Mutating a minibinder against a Gordonia methyltransferase domain

The site on this methyltransferase domain-containing protein from Gordonia sp. posed a mixed chemical problem. It combined a hydrophobic patch with exposed main chain in a strand and a loop, and it was bordered by arginines. A binder had to cover the nonpolar surface without leaving polar groups buried and unpaired. All the complexes described here were computer models, and every binding outcome is a prediction drawn from them.

Target sequence: MVAARRRVLESGLYDPVLTAVAERIDPESAVVVDAGSGTGHYLASCLDAAPDALGIGIDLSKYCARATARSHRRALAVVADLWEGIGVRTGAADALLSVFAPRNLGEAARILRPGGRWILVTPRPDHLAQLREPLGMLGIGDDKLARLHDDLTSAGFTVTSADPVTADLTLSAPTAADIAGMGPAGFHRTPDELAAAARSLDPSDRGIPATLDVTVTTAVTPAATGA

Starting minibinder, 89 residues: MKSKEVPLPPEGTTLYVEKGPGKINYILRIGDLVIVKYGETAEEAVKYMKPDLRFAFDALTIEEVSEEEFEEFYQDVKEAFLRLVKELD

Predicted structure:
């Protein structure tokens, strides 16, 4: 799990998304929180973009939390369930990241300072569509972006941008298997089964076409009124 | 990987030292909080941990501590890590 995720992120395949997220960080940020930090690659990229910032990665997996804490000299991590309250103090964060991660709107609004930024990455319906049926990956609902926008505005956020990030990828079979293996809780195949399925997609060893297709959304909390 | 657990106050504090390729990892857990540092010397790595601890107490819902209590805790952590490194050799 941790190893496959690390291989995929270090391969450069998601670099357009890493770059898009890091570009949305205010370089003067002092505190960046990554909710669902995984192996820490997104948090680390944001800390590079904000050279005086300290980072907090939050992940339910103790293995991911340790990887996050190791990912950057200015990162630390918390083992936590995002739905049961984050141990971050009210108003402590200048920026919050949710990259392919569950969203707790109440906690996000609480921990961000007034005028703080929430940067979210969500898949679009075509994201990795070529891999879904062959590798048993879950589908993506058609109305996710509209629902996200409504949820954000109802929680008091102003959505300032919602930009697509797309790329045409050519995957090796091992990389396709790694991507499928790092997927959500609904996946039940062994690494050997995934490897075999991925090899079947590329019988002539010409590479597996795949689509990277996500939305990067920036939302801002209200600025303080007189405070 | 070699490690030693040393519980310290506040409750739920544990320290680990882990020898990896070329560097020693210094791992501090306070409940669910995880801080990992490394350096060329134990003194350097532990020095880098102090700002993270200050940040954690300021930004996270950990035990409220006075300035004096924080400094005492940091010195306890520092001494525990320096001792753990000696025990690896």
């Amino acid at each position: 799990m941790v190893a496959a995720r690390r291989r995929v992120l270090e391969s450069g395949l998601y670099d357009p998304v890493l770059t898009a997220v890091a570009e949305r960080i205010d370089p003067e940020s002092a505190v960046v929180v990554d909710a669902g930090s995984g192996t820490g690659h997104y948090l680390a990229s944001c800390l590079d973009a904000a050279p005086d910032a300290l980072g907090i990665g939050i992940d339910l997996s103790k293995y991911c939390a340790r990887a996050t804490a190791r990912s950057h000299r200015r990162a630390l991590a918390v083992v936590a369930d995002l739905w049961e309250g984050i141990g971050v103090r009210t108003g402590a964060a200048d920026a919050l990241l949710s990259v392919f991660a569950p969203r707790n709107l109440g906690e996000a609004a609480r921990i961000l300072r007034p005028g703080g930024r929430w940067i979210l990455v969500t898949p679009r319906p075509d994201h990795l569509a070529q891999l879904r049926e062959p590798l048993g990956m879950l589908g993506i609902g058609d109305d996710k972006l509209a629902r996200l926008h409504d949820d954000l505005t109802s929680a008091g956020f102003t959505v300032t941008s919602a930009d697509p990030v797309t790329a045409d990828l050519t995957l090796s079979a091992p990389t396709a298997a790694d991507i499928a293996g790092m997927g959500p809780a609904g996946f039940h195949r062994t690494p050997d089964e995934l490897a075999a399925a991925a090899r079947s997609l590329d019988p002539s060893d010409r590479g597996i076409p795949a689509t990277l297709d996500v939305t990067v959304t920036t939302a801002v909390t209200p600025a303080a009124t007189g405070a | 990987m070699k490690s030693k657990e040393v519980p310290l106050p506040p409750e739920g504090t544990t320290l680990y030292v882990e020898k990896g390729p070329g560097k020693i990892n210094y791992i501090l857990r306070i409940g669910d909080l995880v801080i990992v540092k490394y350096g060329e010397t134990a003194e350097e790595a532990v020095k880098y941990m102090k700002p993270d601890l200050r940040f954690a107490f300021d930004a996270l819902t950990i035990e409220e501590v006075s300035e004096e209590e924080f400094e005492e805790f940091y010195q306890d952590v520092k001494e525990a890590f320096l001792r753990l490194v000696k025990e690896l050799d």

In the starting model, the binder's fourth strand lay along the target's strand, with main-chain hydrogen bonds from binder Asp32 to target Val79 and from binder Val34 to target Ala77. The binder's first helix set Phe55 on the hydrophobic patch, while the end of that helix and the following loop met target Gly87 and Arg89. Each step made one mutation in the incumbent, the best binder up to that point.

Step 1. F57W enlarged an aromatic residue in the binder's first helix, where Phe57 had touched the target only through a main-chain hydrogen bond to Arg89. The variant ranked far lower than the incumbent, and its complex could not be modelled with confidence. The contacts did not explain this, though the bulky indole may have disturbed the binder's own packing.

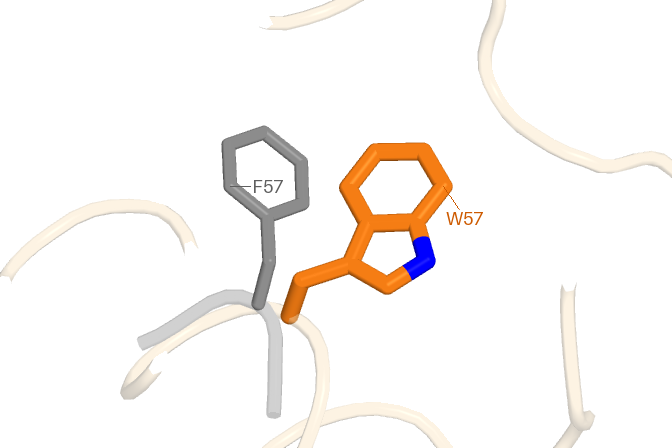
F57W, with no target residue near enough to draw; close-ups show the old side chain in gray, the new one in orange and target residues in blue. Dashes in these pictures mark polar contacts in a single prediction; a bond that most other predictions lack is treated as absent in the text.

Step 2. N25A removed the amide of Asn25, in the binder's third strand, which had only grazed target Arg70. This design scored far below the incumbent and had no reliable placement on the target. So marginal a contact hardly accounted for the loss, and a role for Asn25 within the binder was only a guess.

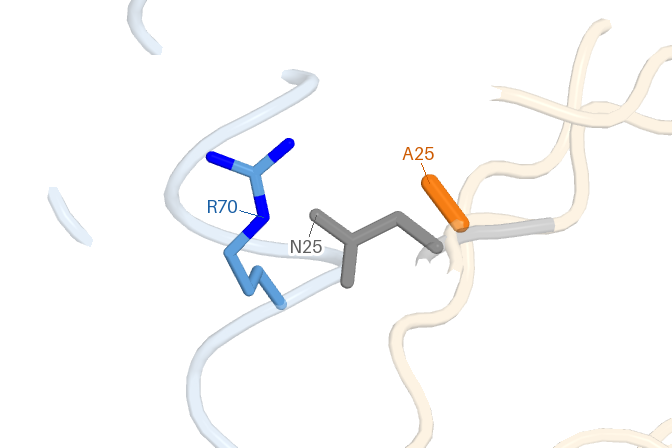
N25A beside target Arg70, with the variant overlaid on the earlier design's pose.

Step 3. L60P put proline in the loop after the binder's first helix. Leu60 had rested against target Val78 and Val88, and its main chain had accepted a hydrogen bond from Arg89. The modelled interface deteriorated severely, leaving the binding mode uncertain. Proline probably both restricted the loop's shape and failed to reach the hydrophobic surface that leucine had covered.

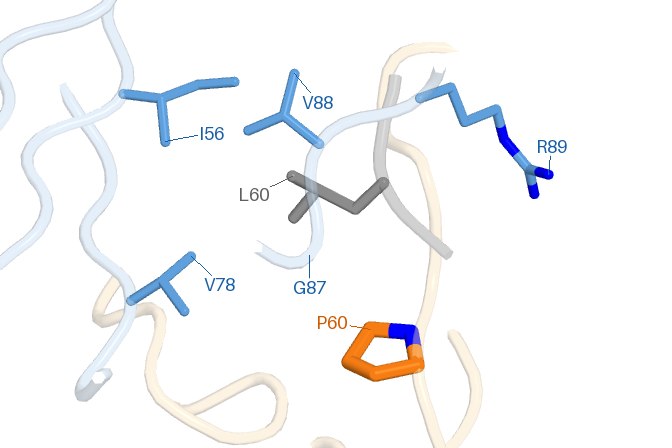
L60P near target Ile56, Val78, Gly87, Val88 and Arg89, with the variant overlaid on the earlier design's pose.

Step 4. T61S took a methyl group from the same loop. Thr61 had hydrogen-bonded to the main chain of target Gly87 and leaned against Gly87 and Arg89. The variant outperformed the starting design in silico by a wide margin and became the incumbent. Ser61 kept the bonds to Gly87 but no longer pressed on Arg89. The binder's fourth strand also shifted: Val34 replaced Asp32 as the partner of target Val79, Val36 reached target Arg66, and Leu33 left target Leu76. Shedding the branched side chain may have let the loop settle and the strands pair in a more favorable register.

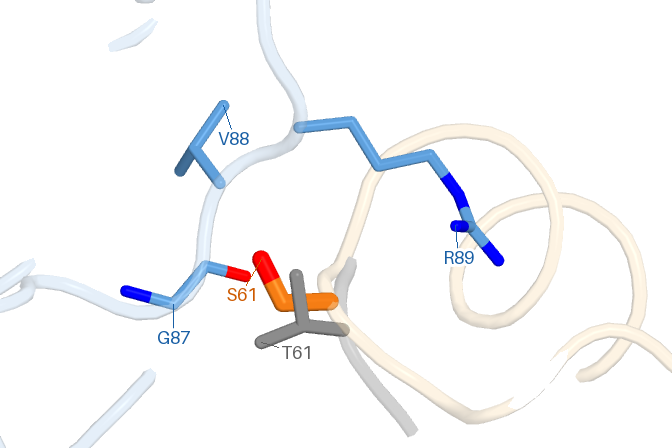
T61S with target Gly87, Val88 and Arg89.

Step 5. D58K reversed a charge at the end of the binder's first helix, where the main chain of Asp58 had bonded to target Arg89. It ranked much lower than the incumbent. Lys58 preserved that bond, but the strand slipped back, with binder Asp32 again opposite target Val79. A positive charge near Arg89 was plausibly unfavorable, and the return of the old register may have added to the cost.

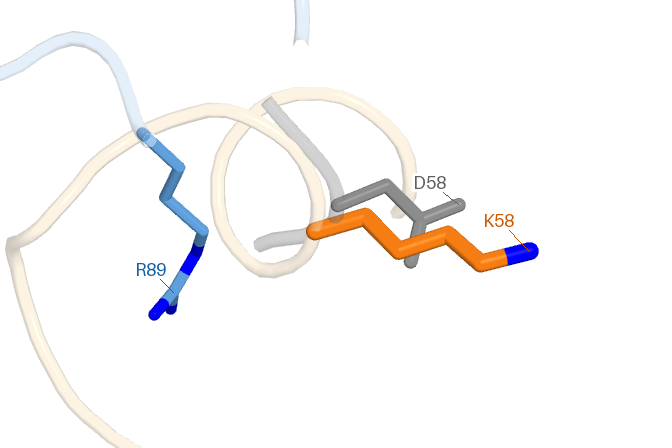
D58K with target Arg89.

Step 6. I62P replaced a binder loop residue whose main chain had hydrogen-bonded to target Arg89. The design underperformed badly in silico. Pro62 had no consistent contact with the target, and its neighbors also suffered, as Leu60 lost its bond to Arg89 and Ser61 its bonds to Gly87. The proline ring had apparently forced the loop out of the shape those interactions required.

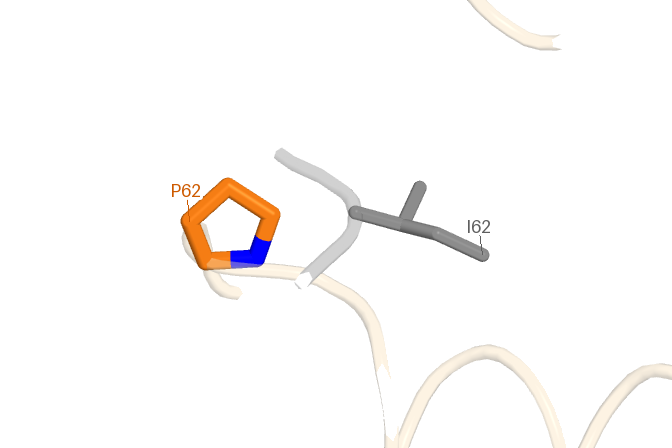
I62P, with the old binder overlaid on the new pose and no target residue near enough to draw.

Step 7. E64A removed a carboxylate farther along the binder's loop. Glu64 had formed a salt bridge with target Arg89 in the starting model but only brushed it in the incumbent. The ranking was essentially unchanged, and the mutation was not kept. Ala64 made no persistent target contact, suggesting that this peripheral charge had been contributing little.

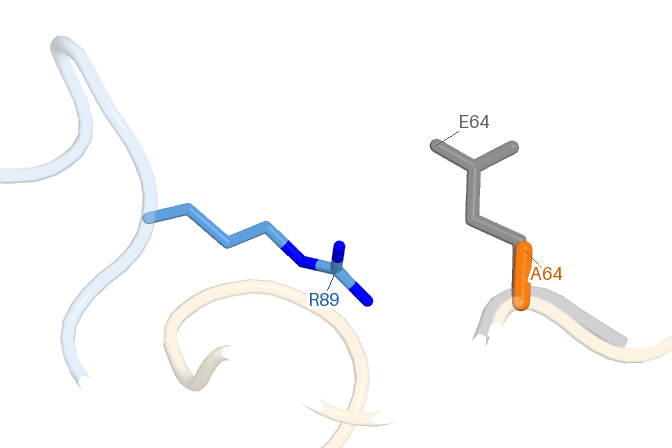
E64A with target Arg89.

Step 8. F55M exchanged a ring for a flexible chain in the binder's first helix. Phe55 had covered target Val31, Leu54, Gly55, Ile56 and Leu76. The variant scored level with the incumbent, which stayed. Met55 reached only Leu54, while elsewhere binder Tyr16 bonded to target Arg66 and binder Ser61 to the main chain of target Val88. These and other small rearrangements may have offset the lost packing.

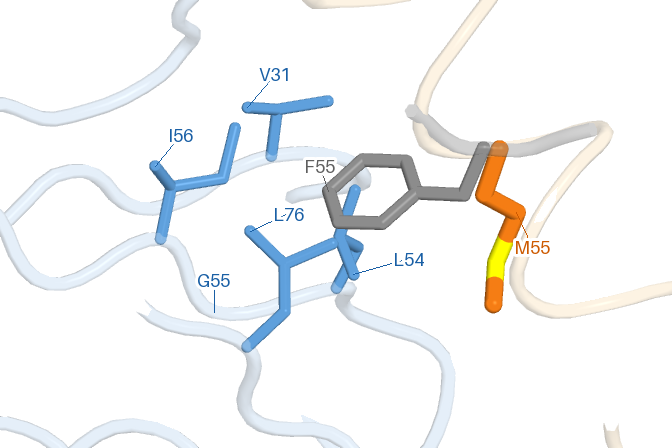
F55M with target Val31, Leu54, Gly55, Ile56 and Leu76.

Step 9. K37F placed an aromatic ring on the binder's fourth strand. Lys37 had bonded to the main chain of target Arg73 and Ala75 and lain against Leu76, with its charge close to that of Arg73. The modelled interface improved, and this design, now T61S/K37F, became the incumbent. Phe37 gave up the hydrogen bonds and retained the Leu76 contact. The likely benefit was nonpolar cover for Leu76 without electrostatic repulsion from Arg73.

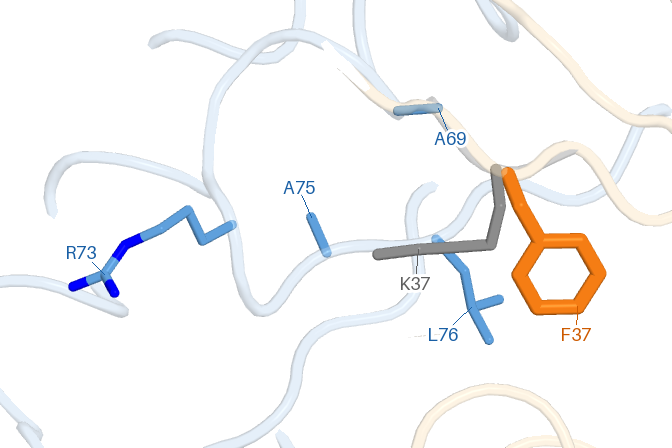
K37F with target Ala69, Arg73, Ala75 and Leu76.

Step 10. F37W tried a larger ring where binder Phe37 had met target Leu76. It ranked about even with the incumbent and was set aside. Trp37 touched the same leucine and found no further partner, so the added surface seemed to go unused.

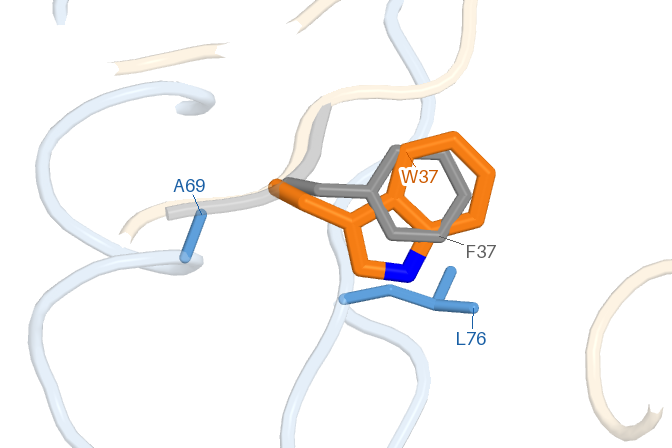
F37W with target Ala69 and Leu76.

Step 11. F37L offered target Leu76 an aliphatic side chain in place of binder Phe37. The modelled interface held steady, and phenylalanine was retained. Leu37 also sat against Leu76. The similar showing of all three hydrophobic residues argued that being uncharged and nonpolar mattered more here than size or aromaticity.

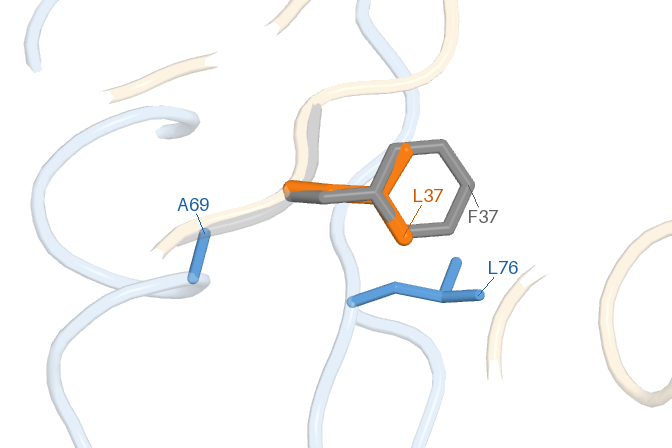
F37L with target Ala69 and Leu76.

Step 12. I35E introduced a charge into the binder's fourth strand, where Ile35 had made glancing contact with target Leu76 and Ala77. The variant scored far below the incumbent. Glu35 only skimmed Ala77, binder Glu18 stopped packing against target Arg66, and binder Ser61 lost a bond to target Gly87. Such scattered effects suggested that isoleucine had supported the binder's structure, or that a carboxylate was costly in these nonpolar surroundings.

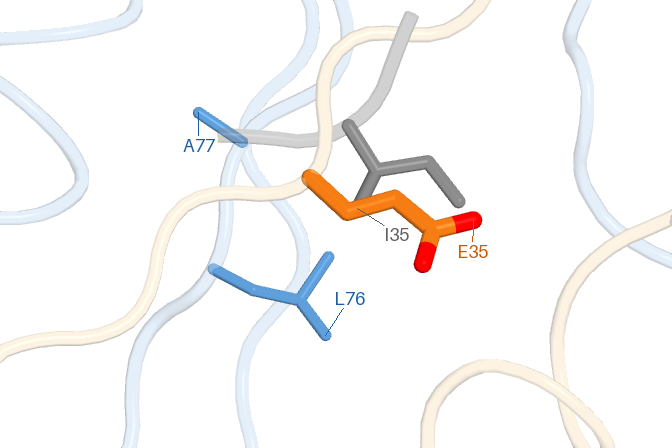
I35E with target Leu76 and Ala77.

Step 13. F57Y added a hydroxyl to binder Phe57, whose link to target Arg89 ran through its main chain. The design performed comparably in silico and was not adopted. Tyr57 maintained that bond. Set beside the tryptophan result, obtained on the starting design, this hinted that the position accommodated a six-membered ring more readily than the broader indole.

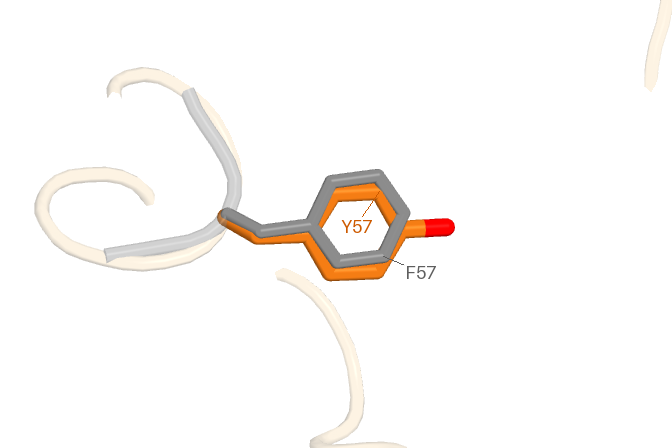
F57Y, with no target residue near enough to draw.

Step 14. V34L lengthened a side chain on the binder's fourth strand, where Val34 had both paired with the main chain of target Val79 and nestled against that residue. The ranking hardly moved, so valine stayed. Leu34 preserved both interactions, and binder Ser61 gained a bond to the main chain of target Val88. Either aliphatic residue seemed adequate for a contact that rested partly on backbone pairing.

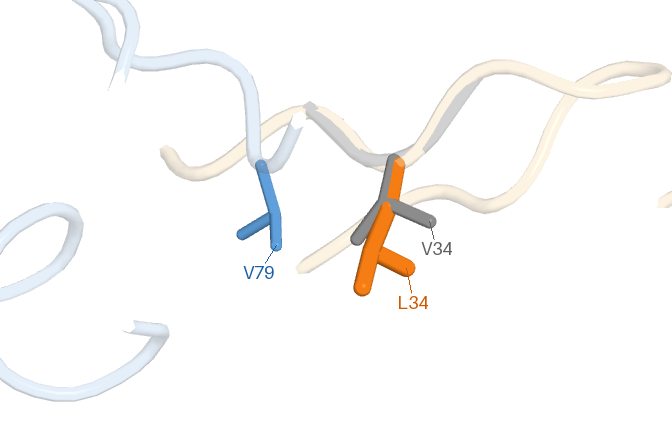
V34L with target Val79.

Step 15. S61D substituted a carboxylate for the hydroxyl of binder Ser61, which had engaged target Gly87 through both side chain and main chain. The variant scored on a par with the incumbent and was not carried forward. Asp61 lost the side-chain bond but kept the main-chain bond and the packing. The hydroxyl thus appeared dispensable, consistent with serine's earlier advantage having come from the removal of threonine's beta branch.

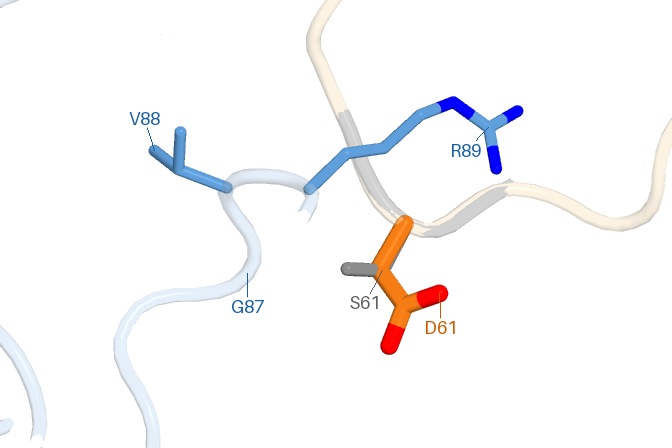
S61D with target Gly87, Val88 and Arg89.

Step 16. D52I made a position in the binder's first helix hydrophobic. Asp52 had lain just within reach of target Leu76. The modelled interface neither improved nor deteriorated appreciably, and the incumbent stood. Ile52 did settle against Leu76, but binder Phe37 and Phe55 already touched that leucine, and further cover perhaps had little to add.

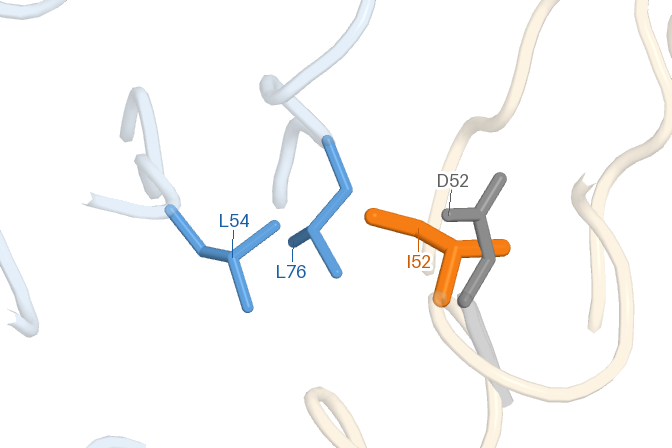
D52I with target Leu54 and Leu76.

Step 17. L60M altered the binder loop side chain that had lain against target Ile56, Val78 and Val88, with its main chain bonded to Arg89. It ranked alongside the incumbent without displacing it. Met60 conserved all these contacts and also touched Gly87. Unlike proline, methionine presumably supplied hydrophobic reach while leaving the backbone free to keep its shape.

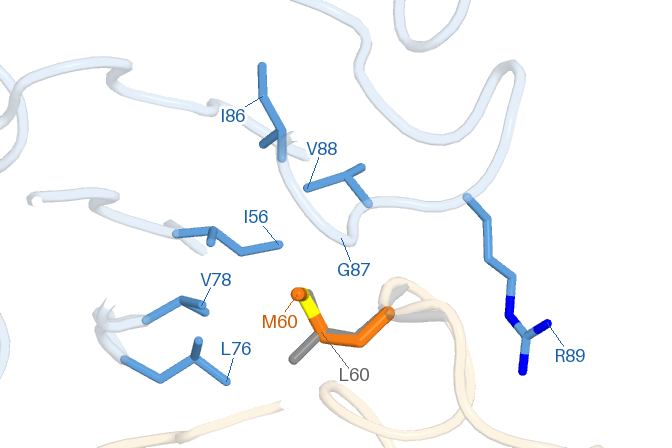
L60M with target Ile56, Leu76, Val78, Ile86, Gly87, Val88 and Arg89.

Step 18. K23E reversed the charge of Lys23, on the binder's third strand, which had sat near the similarly charged target Arg70. The design scored much the same as the incumbent and was not kept. Glu23 did form a salt bridge with Arg70, but ion pairs at an interface's edge often gain little over contact with water, which may explain the flat result.

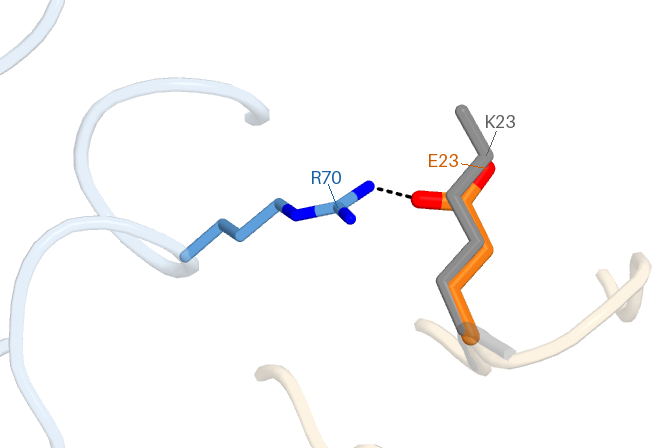
K23E with target Arg70.

The best design overall was T61S/K37F, which ranked far higher than the starting binder and had a confidently predicted interface.

Final sequence: MKSKEVPLPPEGTTLYVEKGPGKINYILRIGDLVIVFYGETAEEAVKYMKPDLRFAFDALSIEEVSEEEFEEFYQDVKEAFLRLVKELD

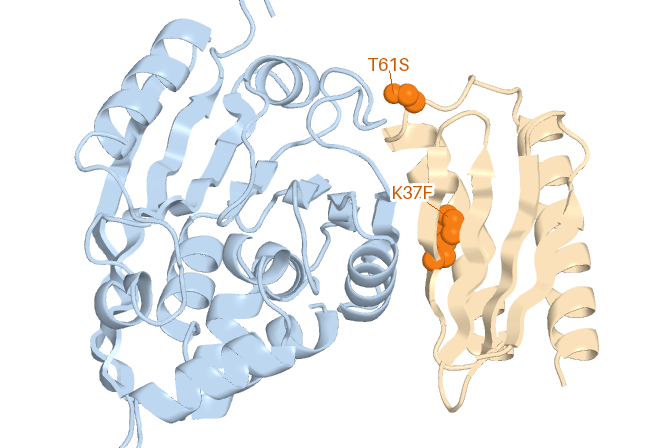
The whole final complex, with the target in pale blue, the binder in pale orange and the side chains that differ from the start as orange spheres.

Taken together, the predictions favored a binder that met this target's exposed main chain with its own. Binder Val34 and Val36 paired with target Val79 and Ala77, while the backbone of binder residues 57 to 62 engaged target Arg89 and Gly87. That segment did best with a small, polar residue without a beta branch at 61 (serine or aspartate), leucine or methionine at 60, and phenylalanine or tyrosine at 57. The models also favored a hydrophobic residue at binder position 37, against target Leu76, and accepted valine or leucine at 34 and phenylalanine or methionine at 55. A new salt bridge at the rim and extra cover for Leu76 brought no predicted gain. The predictions argued against proline at 60 or 62, lysine at 37 or 58 near the target's arginines, tryptophan at 57, glutamate in place of Ile35 and alanine in place of Asn25, even though some of those side chains scarcely met the target.